# Designing a minibinder against an adenine methyltransferase

The target is an adenine methyltransferase.

Target sequence: MTAATLTETPAPARSGIGSHQSPVPGTDRWLTPTPIVSALGRFELAPCGAPGHELAAETWTPEAGIDGLARDWTGRVFLNPPYGRETAAWLAKLAEHGTGTALVFARTETSMWFEHVWPEASAVLFLRGRLHFLHPDGTRAAHNSGAPSALIAYGSHDAEALAASALEGQYLRLR

Starting binder: QQNVYGVLDVIADNLLDMDLSDEERDAYIIGYAEGIGKALGASSKEIDEFKEFMREIIKEGLENQ

Co-folded model of the target and the binder:
Amino acid sequence: MTAATLTETPAPARSGIGSHQSPVPGTDRWLTPTPIVSALGRFELAPCGAPGHELAAETWTPEAGIDGLARDWTGRVFLNPPYGRETAAWLAKLAEHGTGTALVFARTETSMWFEHVWPEASAVLFLRGRLHFLHPDGTRAAHNSGAPSALIAYGSHDAEALAASALEGQYLRLR
Amino acid sequence: QQNVYGVLDVIADNLLDMDLSDEERDAYIIGYAEGIGKALGASSKEIDEFKEFMREIIKEGLENQ
Repeated sequence: MTAATLTETPAPARSGIGSHQSPVPGTDRWLTPTPIVSALGRFELAPCGAPGHELAAETWTPEAGIDGLARDWTGRVFLNPPYGRETAAWLAKLAEHGTGTALVFARTETSMWFEHVWPEASAVLFLRGRLHFLHPDGTRAAHNSGAPSALIAYGSHDAEALAASALEGQYLRLR
Repeated sequence: QQNVYGVLDVIADNLLDMDLSDEERDAYIIGYAEGIGKALGASSKEIDEFKEFMREIIKEGLENQ
């Protein structure tokens, strides 16, 4: 039995999530299904977005020459971070910002969760069913990638929006 | 009051939908039960109960396939 656990997915070399590099877009980018974001209300900023996939009133992308980690964030943020070693830095910045929602894998025993989710988030929605992320052309991925997903709310407004959403899952209020 | 068992149920159900070996499923069960349990202040005994709860859901789900 391996305690090597959800942080070390047992299937090596899987395509898709978890193996994404920096927030710079590549051919294997995964997009958040729009209905997820629409269910949570209006966001002012998506600091790690993709061209042609607008999730907020203002979307920043590496293609536009914008490094979302290097800029100050304002307003209610929706974060679809790169999935990999960079994820923790993006989530740390959202937690510091204090107003917004991120979509991440539910890897609840990882250092990222113990540093930036469990101590700082207002609520979590553990989504029922695994997401079929979108390719940049809007088609669904052929395979689900990795662990179940969760929405992480920072701030009371986002926690309330998450609780009131019609998204299927289990809501957990933290603060 | 937290809905810990509700969270564990959602996760176990999602694991059933993944293409996992028995060993991989059990590793996920352990990780989730320990991560959530530790985050919410559960005792080691409670964490063992979380693992068994998830194992039972998985066992029943596999038997119904």

Nothing here was tested in the lab: all structures and effects on binding are computed predictions.

## 1. What do D17E, M18T, Y32A and G35V do together?

They bring a large predicted loss against the starting binder, our template, and the variant cannot be placed reliably. In the template, Asp17 and Met18 meet the target's Arg130. On helix 2, Tyr32 hydrogen-bonds to the backbone of target Ala106 and lies against Thr108 and Pro148, while Gly35 skims the surface near Phe114. Alanine probably leaves a gap and valine may crowd its site, but the effects cannot be separated.

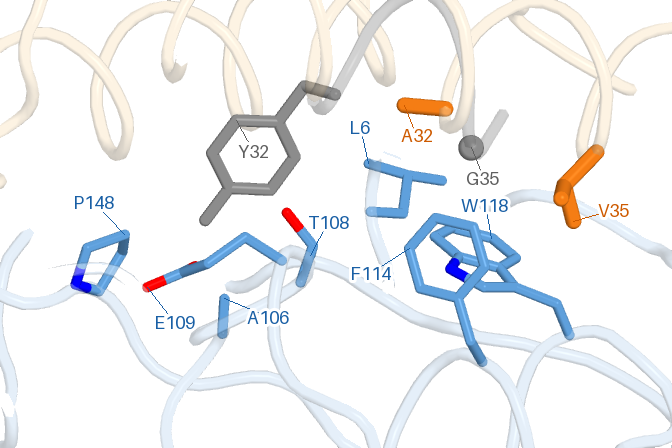
Y32A and G35V near target Ala106, Thr108 and Phe114, with old side chains gray, new ones orange and target residues blue. Throughout, dashed lines are the polar contacts of just the one model drawn; some don't hold up in repeat predictions, and the text doesn't count them.

## 2. How does the binder take N3G, G6T and Y28M?

The predicted loss is large, with no dependable binding position. On helix 1, Asn3 rests against the target's Gln170 and Gly6 grazes it; Tyr28, on helix 2, only brushes target Leu6. Such light contacts don't explain the result, though glycine at position 3 could loosen the helix.

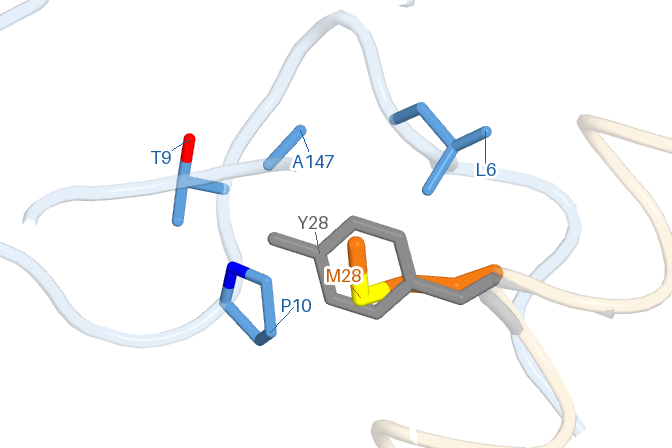
Y28M laid onto the template's pose, near target Leu6, Pro10 and Ala147.

## 3. What about N14Y, E24Y, G31H and Y32I?

This set also gives a large predicted loss and an uncertain pose. The template's Asn14 hydrogen-bonds to the backbone of target Leu127 and Gly129, a close fit that a tyrosine ring may not reproduce. Isoleucine cannot make Tyr32's side-chain hydrogen bond either. Glu24 and Gly31 had only faint contacts to lose.

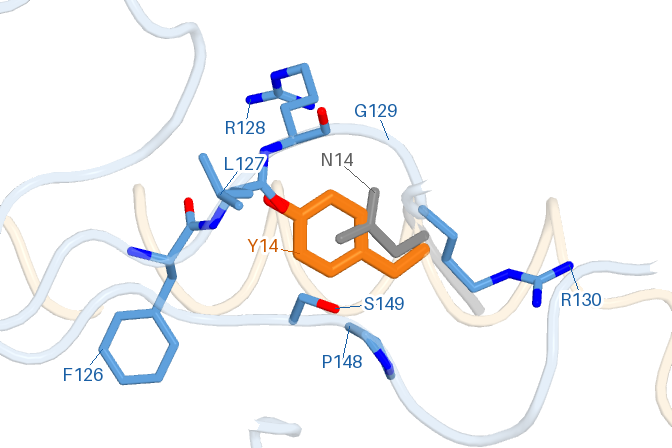
N14Y laid onto the template's pose, beside target Leu127, Arg128 and Gly129.

## 4. What does N14E do alone?

It produces a large predicted loss, leaving no well-defined complex. Glutamate is longer than asparagine and lacks its amide hydrogen-bond donor. It also adds negative charge beside the binder's Asp9 and Asp13, which already pair with the target's Arg128. Either could matter in this template.

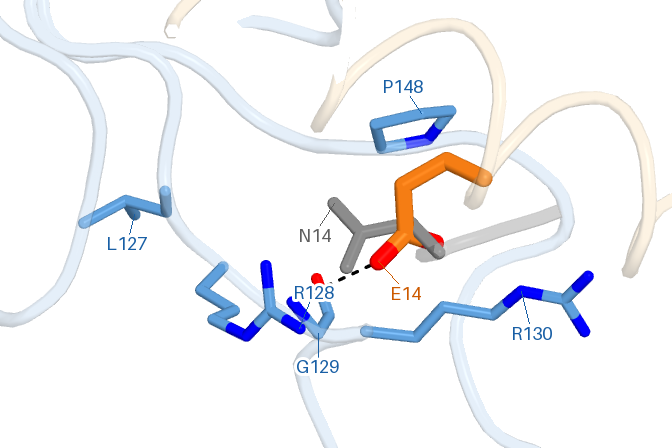
N14E beside target Leu127, Arg128 and Gly129.

## 5. How does N3Q fare?

The result is a predicted gain, and this variant becomes the template. Asn3 lay against the target's Gln170, whereas Gln3 meets Leu172 on the same strand. Glutamine's extra methylene plausibly helps cover that hydrophobic side chain while keeping a polar tip, and glutamine generally suits helices better.

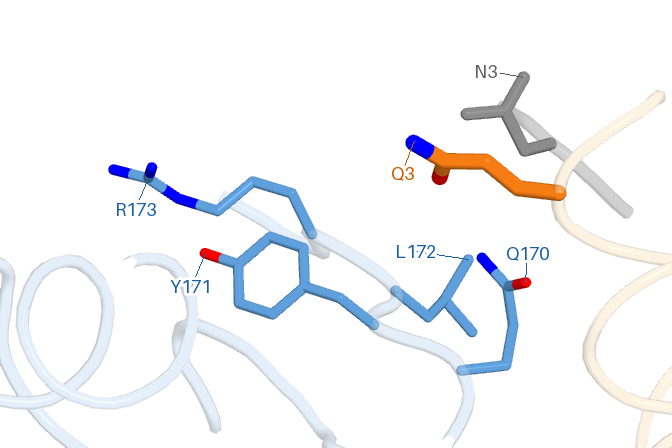
N3Q near target Gln170 and Leu172.

## 6. What comes of N14L, L15K and Y32M?

A large predicted loss follows, and the binder's placement becomes unreliable. Leucine and methionine cannot replace the hydrogen bonds that Asn14 and Tyr32 make to the target's backbone, which may leave polar groups without partners. Leu15 had no consistent target contact, so lysine's part is unclear.

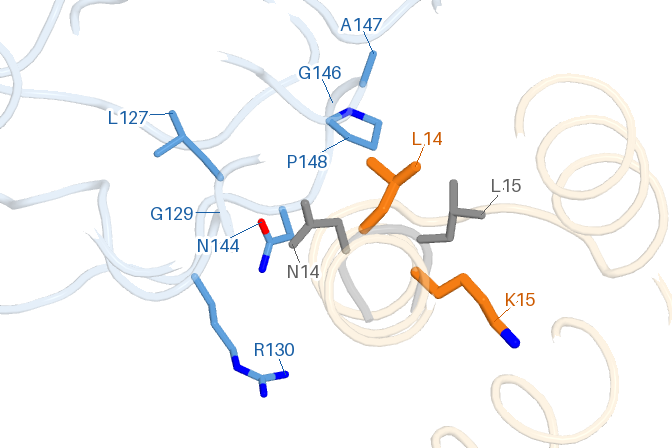
N14L and L15K laid onto the template's pose, near target Leu127, Gly129 and Pro148.

## 7. What happens with G6L, D13E, G35T and L40Y?

Together they cause a large predicted loss, with no trustworthy pose. The template's Asp13 forms a salt bridge with target Arg128, and its Leu40 sits against target Leu172. All four replacements are bigger, including those at two glycines that skim the target, so crowding is a reasonable guess.

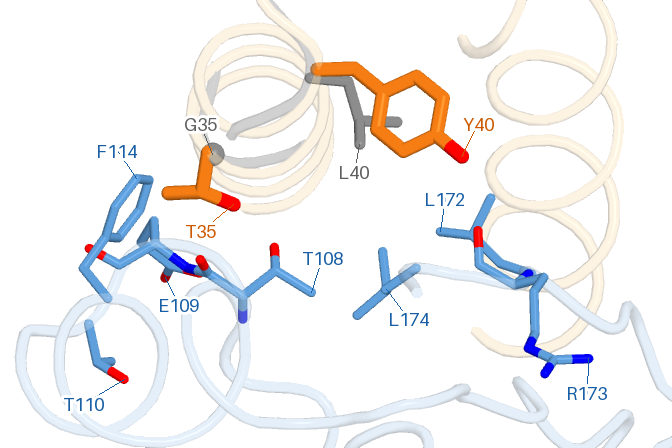
G35T and L40Y laid onto the template's pose, near target Thr108, Phe114 and Leu172.

## 8. Where do M18L, G31K and Y32Q lead?

They lead to a predicted gain, and all three enter the template. Gln32 gives up tyrosine's contacts with target Ala106 and Pro148, but lies along Arg107 and hydrogen-bonds to Thr108 and Glu109. An amide both donates and accepts hydrogen bonds, which suits this polar loop. Lys31 rests against the target's acidic Glu109, which glycine only grazed.

In the loop after helix 1, Met18 had settled against target Gly146 and Ala147; Leu18 keeps the Ala147 contact. The binder's Leu15 and Tyr28 now meet target Pro148, and Tyr28 takes over the hydrogen bond to Ala106's backbone. The credit belongs to the set.

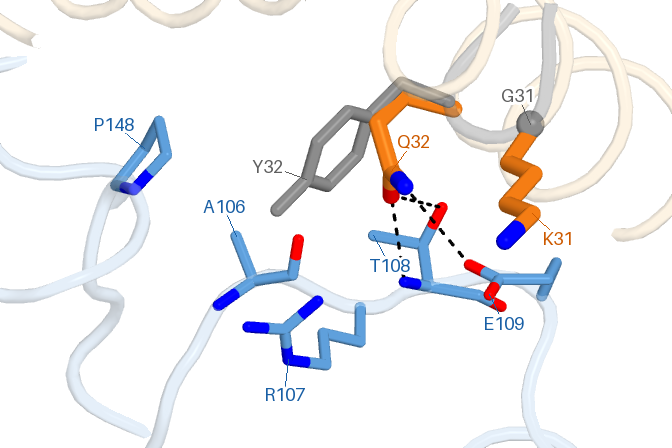
Y32Q and G31K beside target Arg107, Thr108 and Glu109.

## 9. What is the effect of D13W, Y28I, K31H and Q32L?

The model predicts a large loss and cannot settle on a pose. The substitutions remove Asp13's charge opposite target Arg128, Tyr28's hydroxyl at Ala106 and Gln32's amide at Thr108 and Glu109. Histidine is also shorter than Lys31 and mostly neutral. Losing so much polar pairing at once is a likely cause.

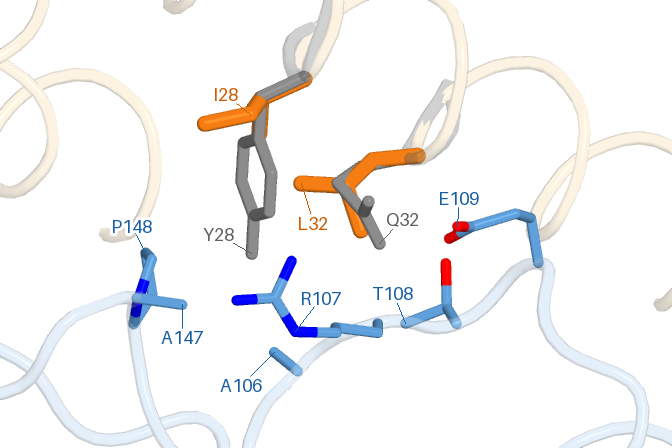
Q32L and Y28I laid onto the template's pose, near target Ala106, Thr108 and Glu109.

## 10. How does N14D compare with the template?

It shows a large predicted loss. The binder shifts, Asp14 has no lasting target contact, and Val10 and Leu18 lose touch with target Gly169 and Ala147, respectively. Aspartate has nearly asparagine's shape, which points to chemistry: it cannot donate a hydrogen bond to the target's backbone, and it adds charge next to the binder's Asp13.

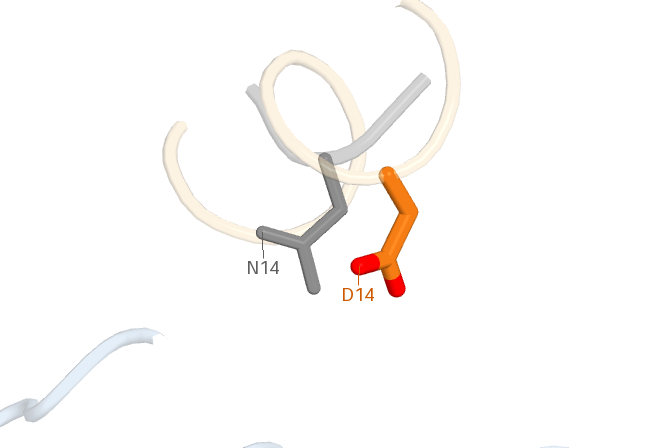
N14D with the old binder laid onto the new pose, where no target residue is close enough to be drawn.

## 11. What does D17S change?

Predicted binding is about the same, so the template keeps Asp17. Aspartate leans on the target's Arg130 at the end of helix 1; serine keeps that contact and adds hydrogen bonding. Negative charge seems dispensable here, and the added bonds bring no evident benefit.

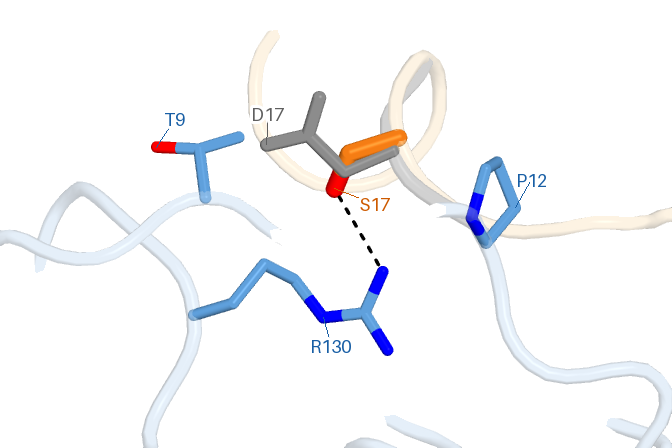
D17S near target Arg130, with the old binder laid onto the new pose.

## 12. How do I11L, L15I and K31R play out?

They make no appreciable difference to predicted binding and are not kept. Leu11 retains isoleucine's contact with target Phe126 and adds Pro148, which Ile15 touches just as Leu15 did. Arg31 forms a salt bridge with target Glu109, while the binder's Leu18 slips off Ala147. These conservative changes may be individually neutral or may cancel.

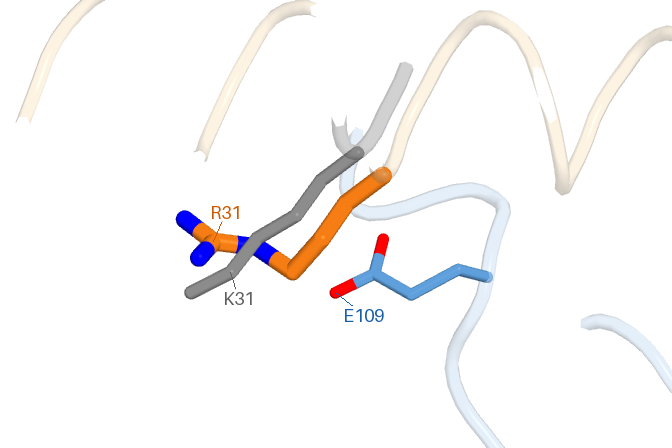
K31R beside target Glu109.

## 13. What follows from V7A, D13L, N14E and Y28F?

This combination yields a predicted gain and becomes the template. Glu14 forms a salt bridge with target Arg128 and keeps a hydrogen bond to Gly129's backbone, though not to Leu127's. The binder's Asp9 loses its bridge to Arg128, and Leu13 lies against that arginine in place of Asp13's charge pairing.

Ala7 still touches target Phe126 but leaves Gln170. Phe28 lacks tyrosine's hydrogen bond to target Ala106 and rests against Arg107 and Pro148.

N14E alone was a large predicted loss in trial 4. Perhaps removing Asp13 frees Arg128 for glutamate and relieves repulsion between neighboring acids. Other positions differ too, so this remains an inference.

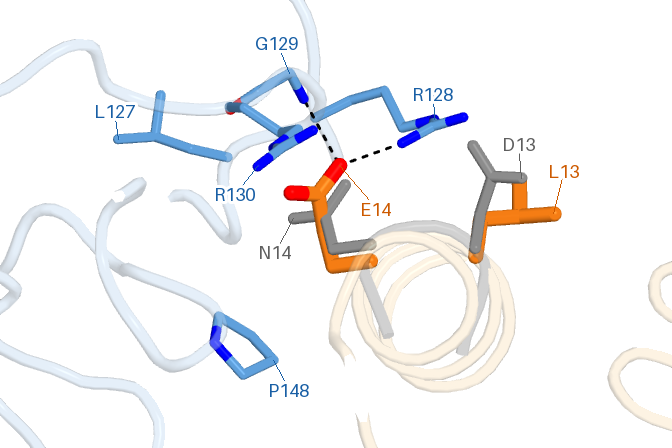
N14E and D13L beside target Arg128 and Gly129.

## 14. What does V10M do?

It brings a large predicted loss. Val10, in the middle of helix 1, fits against target Phe126, Arg128 and Gly169. Methionine keeps those contacts and extends to Leu127 and Gln170, so lost contacts are no explanation. Its long, flexible side chain may simply fit less well than compact valine.

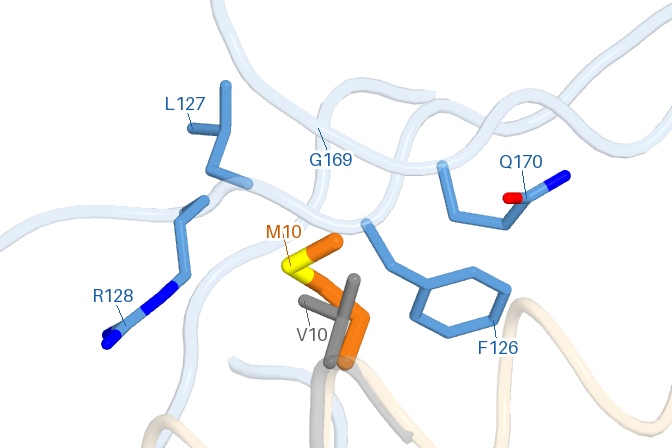
V10M among target Phe126, Leu127, Arg128, Gly169 and Gln170.

## 15. What about L13F, L18M and F28I?

The outcome is a large predicted loss. In the template, Leu13 meets target Arg128, Leu18 meets Gly146 and Ala147, and Phe28 meets Arg107 and Pro148. None of the replacements holds a stable contact, and the binder's Val10 and Glu14 also lose their packing against Arg128. All three positions stay hydrophobic, which suggests that shape matters.

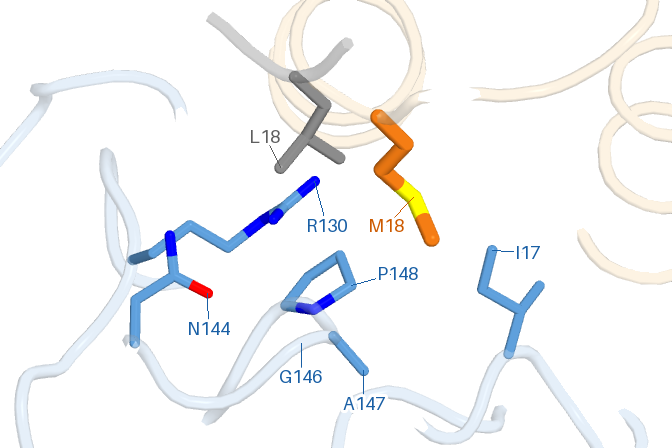
L18M near target Gly146, Ala147 and Pro148.

## 16. How do Q1N, A7V, G35S and I57T fare?

They come with a large predicted loss and no credible pose. Gln1 and Ile57 have no regular target contact, although a polar threonine could unsettle helix 3. Valine enlarges position 7 against target Phe126, but earlier templates accommodated it. Serine may crowd the space beside target Thr108 and Phe114, yet the contacts identify no single cause.

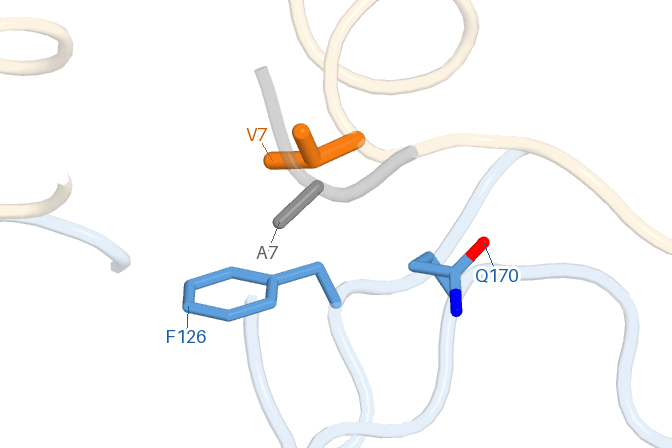
A7V laid onto the template's pose, near target Phe126 and Gln170.

## 17. What does L18Y change?

Predicted binding is essentially unchanged, and the template keeps Leu18. Tyrosine preserves leucine's contacts with target Gly146 and Ala147, reaches Pro148, and hydrogen-bonds to Ser145 and Ala147's backbone. This loop position seems to have room for a ring, but the new bonds may merely replace bonds to water.

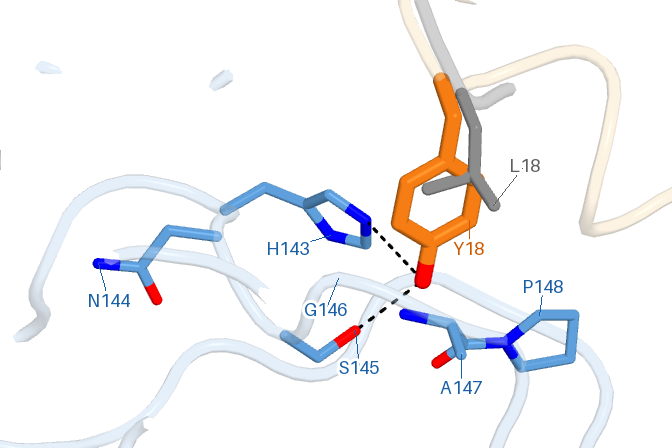
L18Y beside target Ser145, Gly146, Ala147 and Pro148.

## What does this target want from a binder?

The best design is the template from trial 13, carrying N3Q, V7A, D13L, N14E, M18L, Y28F, G31K and Y32Q. It shows a large predicted gain over the start, with a confidently modelled interface.

Final binder: QQQVYGALDVIALELLDLDLSDEERDAFIIKQAEGIGKALGASSKEIDEFKEFMREIIKEGLENQ

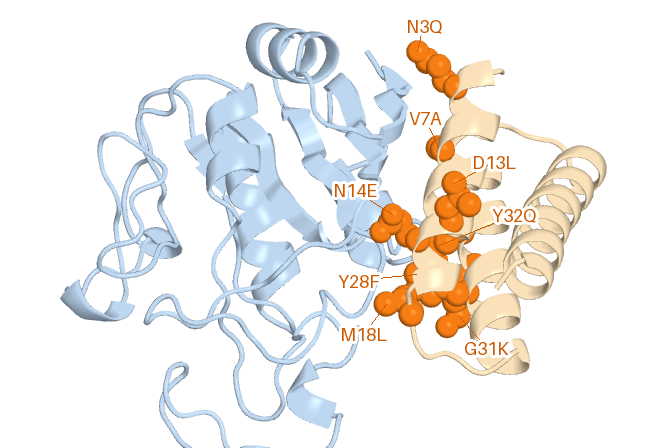
The final complex, with the target pale blue, the binder pale orange and the side chains that differ from the start as orange spheres.

On helix 1, the predictions favor compact hydrophobic side chains at positions 7, 10 and 11 against the target's Phe126, and glutamine at 3 against Leu172. Around target Arg128 they favor Leu13 with Glu14, joined in the final model by a salt bridge from Asp17. Position 14 appears to need a polar side chain that can bond to the target's backbone, with the choice depending on its neighbors.

The binder's Leu15, Leu18 and Phe28 cover the target's Gly146 to Pro148 loop. On helix 2, the favored arrangement puts a hydrogen-bonding glutamine at 32 and a long basic side chain at 31, facing the target's Arg107 to Glu109 loop. Binder Ile36, Lys38 and Ala39 meet the aromatic patch of Phe114 and Trp118, and Leu40 meets Leu172, though none was tested alone.

The predictions argue against methionine at 10 and against an acid at 14 while Asp13 remains. Replacing Gly35 or putting a nonpolar side chain at 32 also looks risky, although both were tried only in combinations. Extra contacts alone are a poor guide: at positions 10, 17 and 18 they bring no predicted gain.